Designing a minibinder against ribosomal protein uL10

The target is large ribosomal subunit protein uL10 from Alkaliphilus metalliredigens.

Target sequence: MSKVIEMKEKVVAEITEKFEKSIAAVVVDYRGLKVEEVTELRAKFREAGVEYKVYKNTMMRRAARNAGMEEMVADLVGPNAVAFSYEDPVAPARILNDFAKNHKALELKVGFVEGSFYDEEKLKELASVPSREVLIAKLLSSFNAPMANFACLIKAIADKKTEQEA

Starting binder sequence: MSLEEILKKVMKIVKKIAEEDDISPEDMKELKKLYEDLKEVVKELEEMEEEVEENEENPFVIFLIKELVEFAKNFQFQFELFLIFFKSQ

This is the structural model for those sequences.
Amino acid sequence: MSKVIEMKEKVVAEITEKFEKSIAAVVVDYRGLKVEEVTELRAKFREAGVEYKVYKNTMMRRAARNAGMEEMVADLVGPNAVAFSYEDPVAPARILNDFAKNHKALELKVGFVEGSFYDEEKLKELASVPSREVLIAKLLSSFNAPMANFACLIKAIADKKTEQEA
Amino acid sequence: MSLEEILKKVMKIVKKIAEEDDISPEDMKELKKLYEDLKEVVKELEEMEEEVEENEENPFVIFLIKELVEFAKNFQFQFELFLIFFKSQ
């Protein structure tokens, strides 16, 4: 009983440390992958220096909370694994997304990359390794699409805040 | 720093990078600082969204804050991708 509690606390502490030290942590649902497929995936992670671990969800949820990663907690249900990268923020998402193309049972769920929460769509965009031209174009297009509405939104909010403070 | 000020400064630097196909260390340092300021602004906008949702009866005001937050979060994400890929020189 006391020894079991101590072991669980050590596992939670271990996961917490990995979340805190990693530059990227990506959660994946591996349900339905065959043993051969899991073995292949682990080999791809080893080649890239990415740590791939399966933990109990109750311990992962505690560790995520400890690390300030509350946004992930709701998705830590069912069978999950975590891919931790300590140097390359892109490798976990890239490897998982490429693997999922030929292994439909694999499901990317959520992650934290460079301290920011990434949902499935953001992970896929990260994994696409966009070109310099695409990155520049997307930033520049952000200003064009909402500019008139942006000015209106800011004024409406500023007027509301002034009213509340007065 | 306001969201508008951050956007204008980022736009100026990114347009310079697009035209010159080069990024100076000074510009990269400024972009990283602007990104940190943006994260703070996004947090403030998210807090404002929660207050408006709880206290505002006008659905148009609720719609406006949600659109602003969604815009700011998407810009933050695209900016982060830019920094991730441009940092690897």

Every structure and binding outcome here is a prediction from a modeled interface, not a measurement.

The first design makes the substitution K87I in the starting binder. Taken on its own, K87I is predicted to disfavor binding. K87, on the binder's third helix, forms a salt bridge with target E114, whereas isoleucine finds no lasting partner. New contacts elsewhere, including a salt bridge from binder D21 to target R132, apparently do not compensate. The starting binder remains the incumbent, the best design so far and the basis for the next.

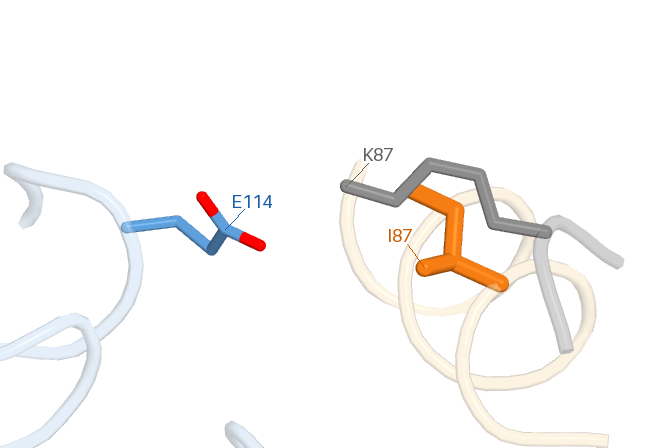
K87I is shown beside target E114, with the old side chain gray, the new one orange and target residues blue. In every panel, a dashed line is a polar contact in that particular model; the description keeps to bonds found in a majority of the models.

With V14W, F79N and F85M together, predicted binding goes down. Binder F85 nestles among target V90, L126, V129, P130 and L135, and methionine retains only V129. On the first helix, tryptophan at 14 trades target I136 for L139 while keeping L140, and N79 gives up a faint contact with L139. Poorer filling of the hydrophobic site around 85 is a plausible cause, but the three effects cannot be separated. None is kept.

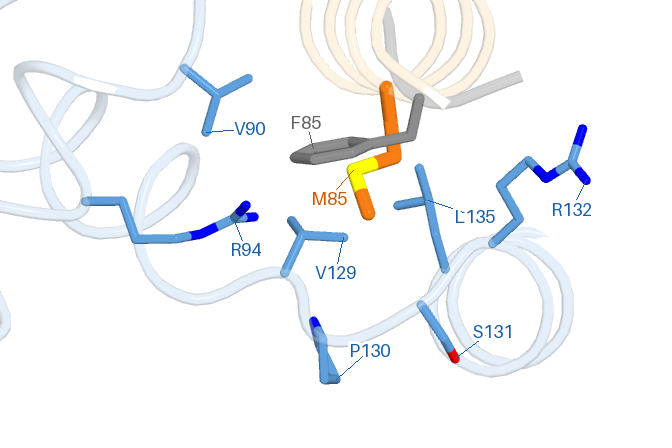
F85M is shown with target V90, R94, V129, P130, S131, R132 and L135.

The K15F, F75E, F77V variant is predicted to be a far weaker binder than the incumbent. The model cannot place it reliably, so only the old contacts offer clues. Binder K15 rests against target L140, F75 against L139 and S142, and F77 against Y118, K122 and E125. Putting a charge beside L139 and shrinking the side chain beside Y118 could both be costly. The design is dropped.

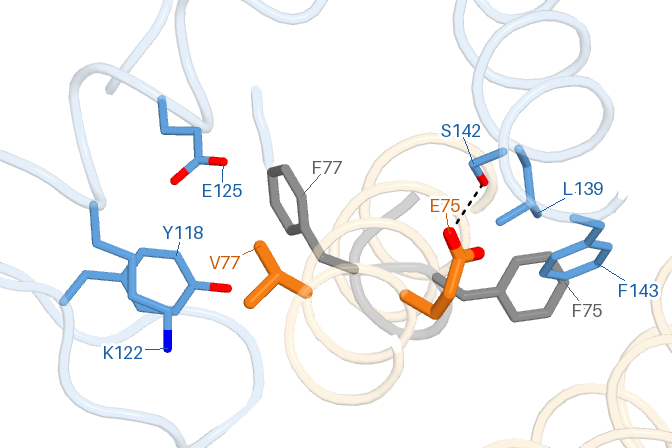
F75E and F77V are shown with target Y118, K122, E125, L139, S142 and F143.

F75I yields a binder predicted to grip the target more firmly than the incumbent does. Phenylalanine at this third-helix position touches target L139 and S142, while isoleucine touches S142 and F143. Around it, binder V10 gains F143, Q78 moves from K138 to L139, and D21 pairs with R132, although F71 loses S142. The compact, branched side chain may let the helices settle more closely against the target. F75I is carried forward in the new incumbent.

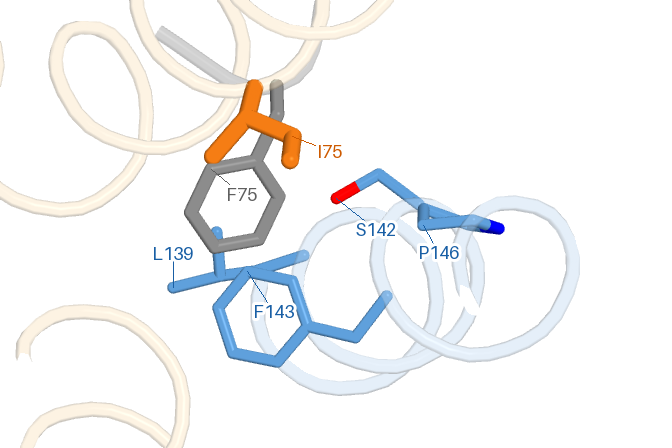
F75I is shown with target L139, S142, F143 and P146.

Following K15E, F79T and L81F, the target is expected to be bound far worse than by the incumbent. No trustworthy complex emerges to explain this. Beforehand, binder K15 grazes target L140, F79 covers L139, and L81 fits against E125 and L126. Threonine may leave L139 less covered, and a rigid ring may crowd the space that leucine fills, but neither idea is tested alone. The incumbent stands.

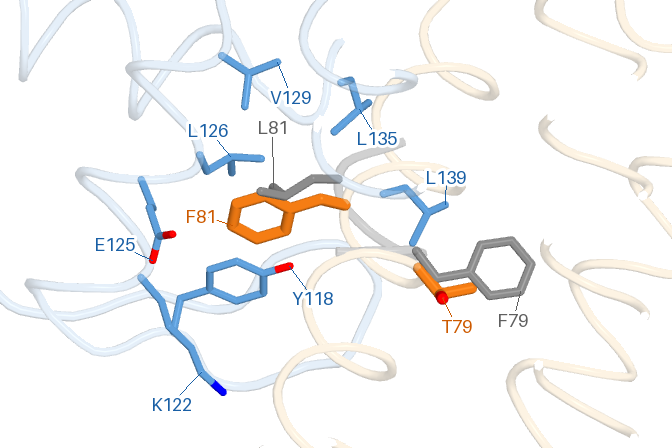
L81F and F79T are shown with target Y118, K122, E125, L126, V129, L135 and L139.

The binder with Q78R should, by prediction, bind more avidly than the incumbent. Glutamine at this third-helix position lies against target L139 and S142. Arginine keeps both, runs alongside K138 and forms a salt bridge with E125. Its long side chain can offer packing and a charged tip at once, which seems to outweigh the nearby positive charge of K138. Q78R joins F75I in the incumbent.

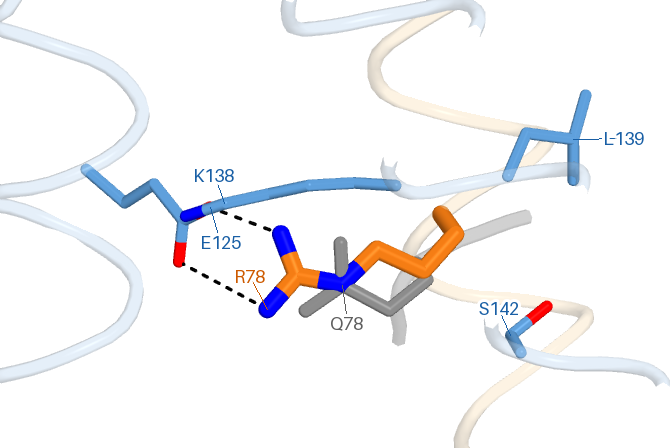
Q78R is shown with target E125, K138, L139 and S142.

Taken on its own, F85G appears in the model to disfavor binding. The binder's ring fills the site formed by target V90, L126, V129, P130 and L135, whereas glycine merely brushes V129 and L135. Binder L81 also loses target E125. This single substitution shows that position 85 matters, probably through buried hydrophobic surface, though glycine may also loosen the helix. F85 stays.

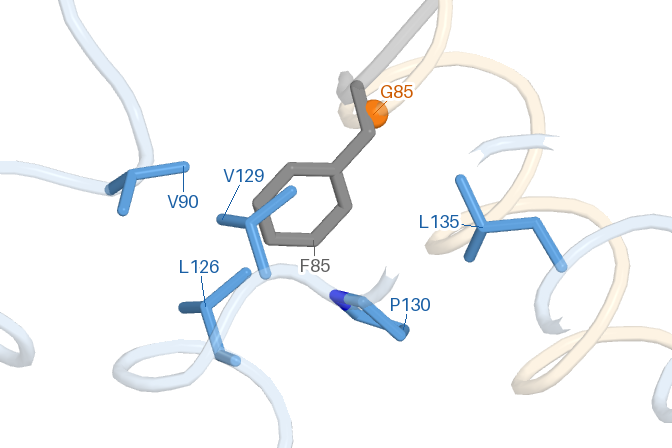
F85G is shown with target V90, L126, V129, P130 and L135.

What happens to predicted binding with K87Y is that it goes down. In this incumbent, binder K87 makes only marginal contact with target E114, and tyrosine makes no persistent contact at all. So small a change in contacts explains little. Still, isoleucine and tyrosine both remove the positive charge, which suggests that even a loose attraction to E114 is useful. Lysine is retained.

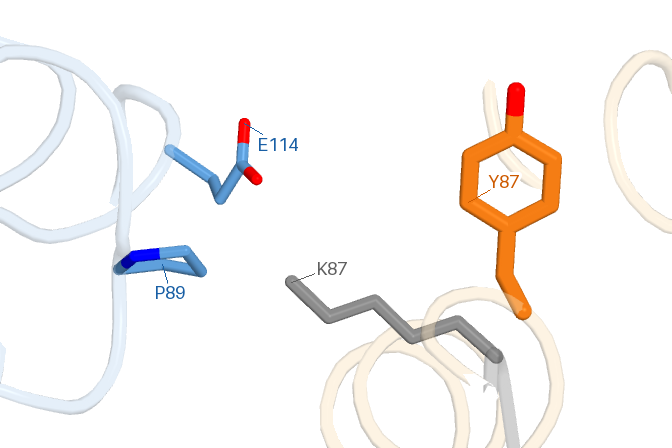
K87Y is shown with target P89 and E114.

The next variant combines L7R, F60E and F85G, and it is predicted to be weaker than the incumbent. Binder R7 touches target F143 as leucine did, and position 60 stays off the target. Glycine again vacates the site at 85, keeping only a trace of contact with L135. Binder Q89 gains a hydrogen bond to the backbone of target P130 and a contact with R132, without rescuing the design. Since F85G is unfavorable alone, it may account for the result, leaving the other two substitutions unjudged. All are set aside.

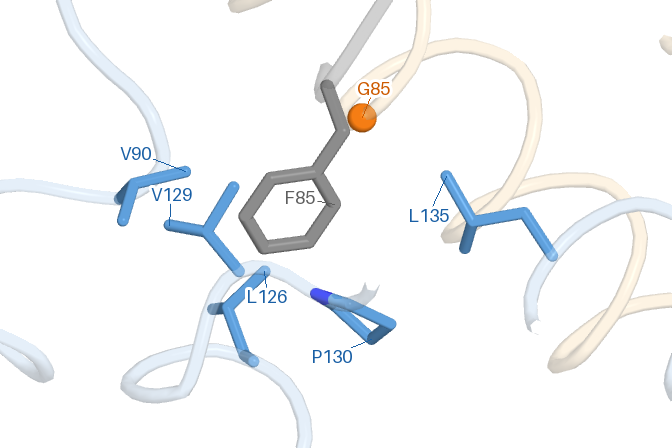
F85G, as modeled in this combination, is shown with target V90, L126, V129, P130 and L135.

Together, F63L, I75W and Q89L yield a binder predicted to hold the target far less firmly than the incumbent does. Binder position 63 has no stable target contact either way, and 89 only skims R132. Tryptophan at 75 exchanges target F143 for L139, restoring the pattern seen with phenylalanine, while binder F71 loses F143 and F82 loses L135. A large ring at 75 may hold its neighbors away from the target, though the other substitutions could contribute. The incumbent is unchanged.

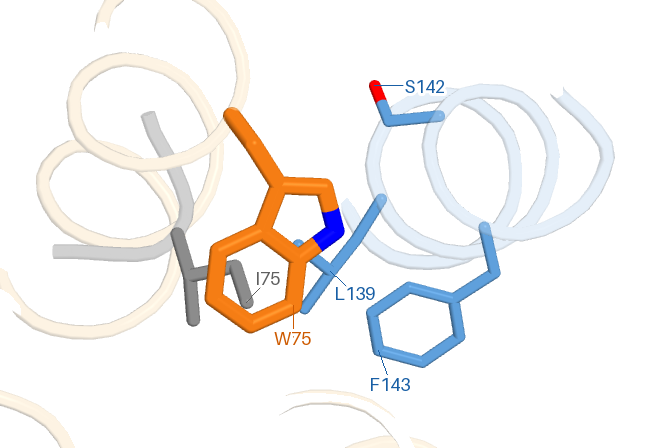
I75W is shown with target L139, S142 and F143.

Following F82L, the target is expected to be bound worse than by the incumbent. Binder F82, on the third helix, sits against target L135 and L139. Leucine makes only glancing contact with these and I136, and binder F79 loses L139 as well. Hydrophobic character alone seems insufficient here, since the patch appears to need the ring's reach and breadth. F82 stays.

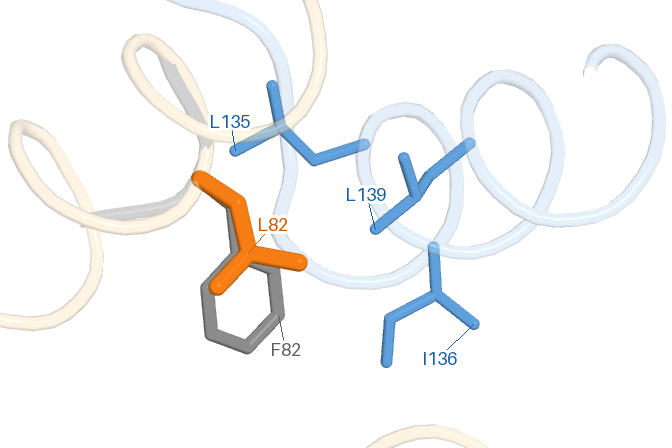
F82L is shown with target L135, I136 and L139.

The binder with M11V is predicted to bind less avidly than the incumbent. Valine at this first-helix position still touches target L140 and F143, as methionine does, but binder K15 loses L140. A short, branched side chain may cover the same partners less fully, and valine is also less favorable in a helix. The substitution is not kept.

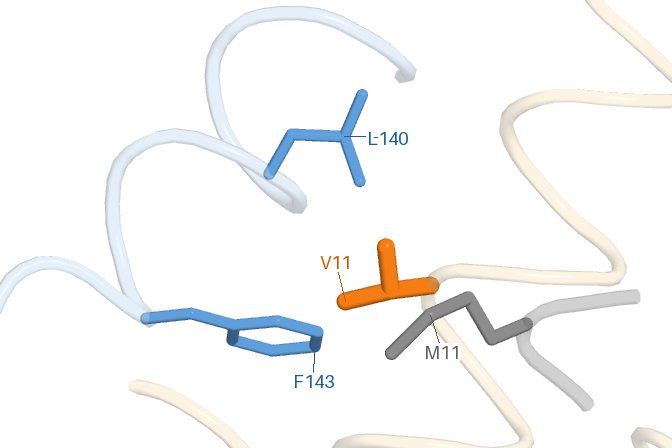
M11V is shown with target L140 and F143.

Taken together, F63S, E67P and N74K appear in the model to disfavor binding strongly. Binder positions 63 and 67 do not engage the target before or after, and K74 loses the slight contact asparagine had with S142. Farther away, binder M11 loses target L140, V14 loses I136 and F71 loses F143. Proline within the third helix removes a backbone hydrogen bond and could distort the scaffold, which would explain such scattered losses, but it is not tested alone. The design is discarded.

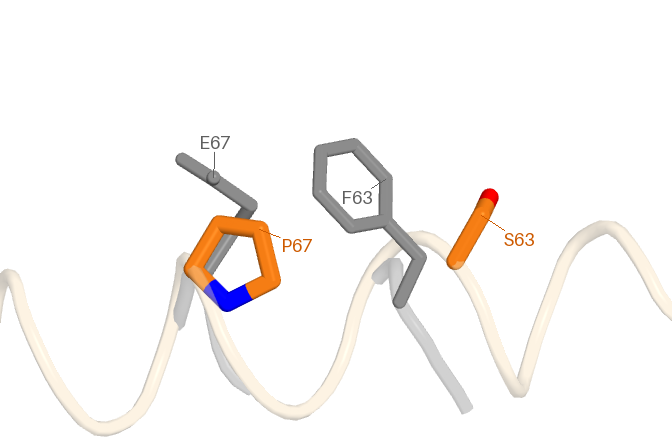
E67P and F63S are shown with the old binder laid onto the new pose, and no target residue is close enough to be drawn.

With F85E, predicted binding falls sharply. Of the hydrophobic target residues surrounding binder F85, glutamate keeps only L135. Binder L81 also loses target E125, and F82 loses L135. The outcome is more severe than with glycine, probably because the design both gives up the ring and brings a charge into a nonpolar site. Phenylalanine is retained.

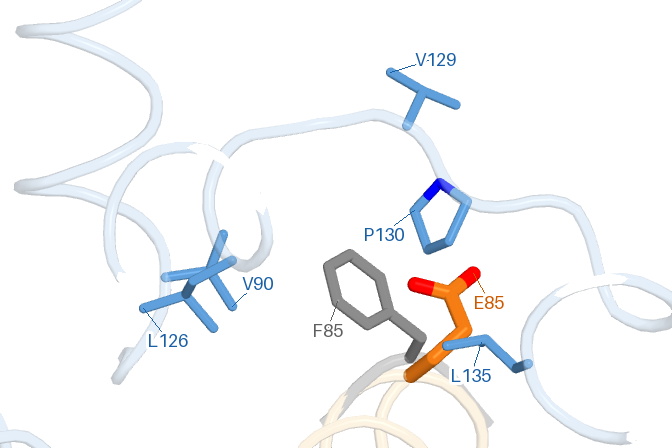
F85E is shown with target V90, L126, V129, P130 and L135.

The V14F, I75L, S88D variant is modeled as a far weaker binder than the incumbent. Binder F14 adds target L139 to its contacts with I136 and L140, L75 keeps F143 but loses S142, and 88 stays clear of the target. Despite some gains elsewhere, binder M11 loses L140, A18 loses I136 and F79 loses L139. As with tryptophan, a ring at 14 may displace its neighbors, although the altered shape at 75 could matter too. None of the three is kept.

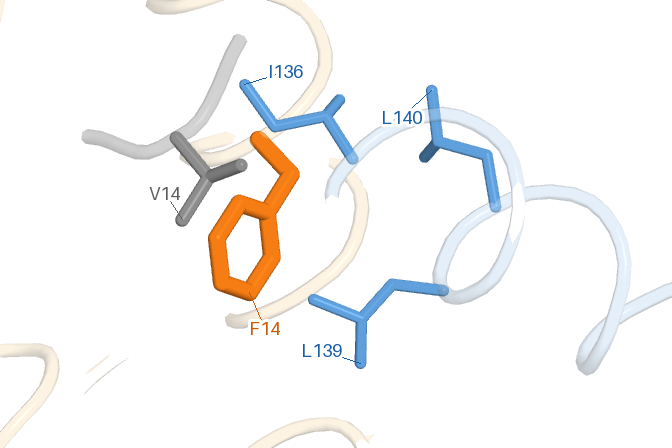
V14F is shown with target I136, L139 and L140.

M11K, I65Q and E67Q together yield a binder predicted to grip the target more firmly than the incumbent does. Binder K11 retains target L140 and F143, plausibly because lysine's long hydrocarbon stem can stand in for methionine in a way valine cannot. Q65 comes lightly against target L153 and I157, while 67 remains out of contact. These small changes do not clearly explain the gain, and no one substitution can take the credit. All three enter the incumbent.

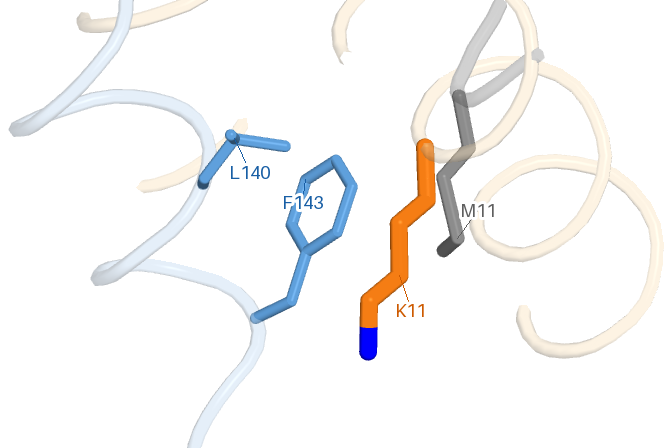
M11K is shown with target L140 and F143.

Following E80V, the target is expected to be bound far worse than by the incumbent. Binder E80, on the third helix, hydrogen bonds to S116 and Y118 in a strand region of the target. Valine touches Y118 and E114 but cannot make those bonds. Binder F79 also loses target L139, I84 loses L126 and F85 loses V129, suggesting that the polar bonds help position this whole stretch of helix. E80 stays.

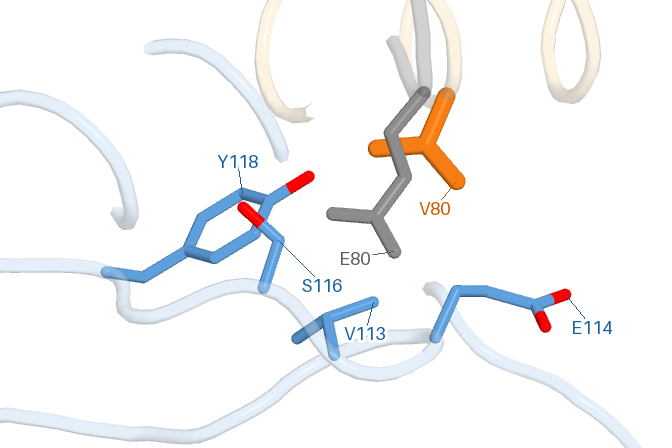
E80V is shown with target V113, E114, S116 and Y118.

The best design overall carries M11K, I65Q, E67Q, F75I and Q78R. It has a confidently modeled interface and is predicted to bind far better than the starting binder.

Final binder sequence: MSLEEILKKVKKIVKKIAEEDDISPEDMKELKKLYEDLKEVVKELEEMEEEVEENEENPFVIFLQKQLVEFAKNIQFRFELFLIFFKSQ

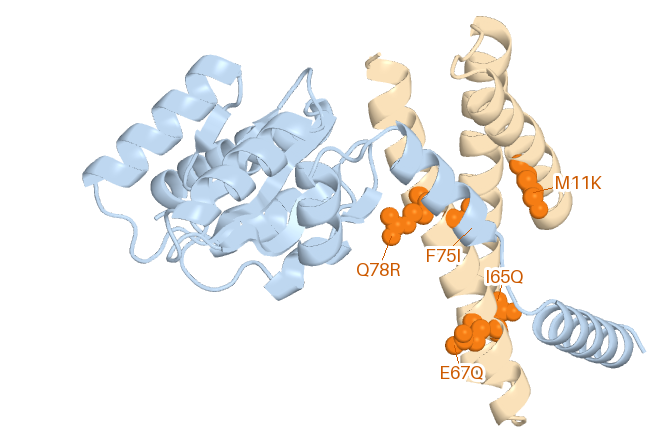
The whole final complex is shown with the target pale blue, the binder pale orange and the side chains that differ from the start as orange spheres.

For this target, the predictions favor a broad hydrophobic face supplied mainly by the binder's first and third helices. Single substitutions support phenylalanine at binder 85, among target V90, L126, V129, P130 and L135, and at 82, against L135, I136 and L139. At 75, beside target S142 and F143, isoleucine does better than phenylalanine. At 11, a long side chain such as methionine or lysine seems to suit target L140 and F143. Binder V14, F71, F77, F79, L81, I84 and F86 extend this face in the model, though their individual contributions are not isolated.

The predictions also favor specific polar partners around that face: glutamate at binder 80 for target S116 and Y118, arginine at 78 for E125, and lysine at 87 for E114. They argue against replacing E80 or K87 with hydrophobic residues, shrinking 11, 82 or 85, and especially placing a negative charge at 85. More tentatively, because the evidence comes from combined substitutions, they discourage large rings at 14, tryptophan at 75 and proline within the third helix.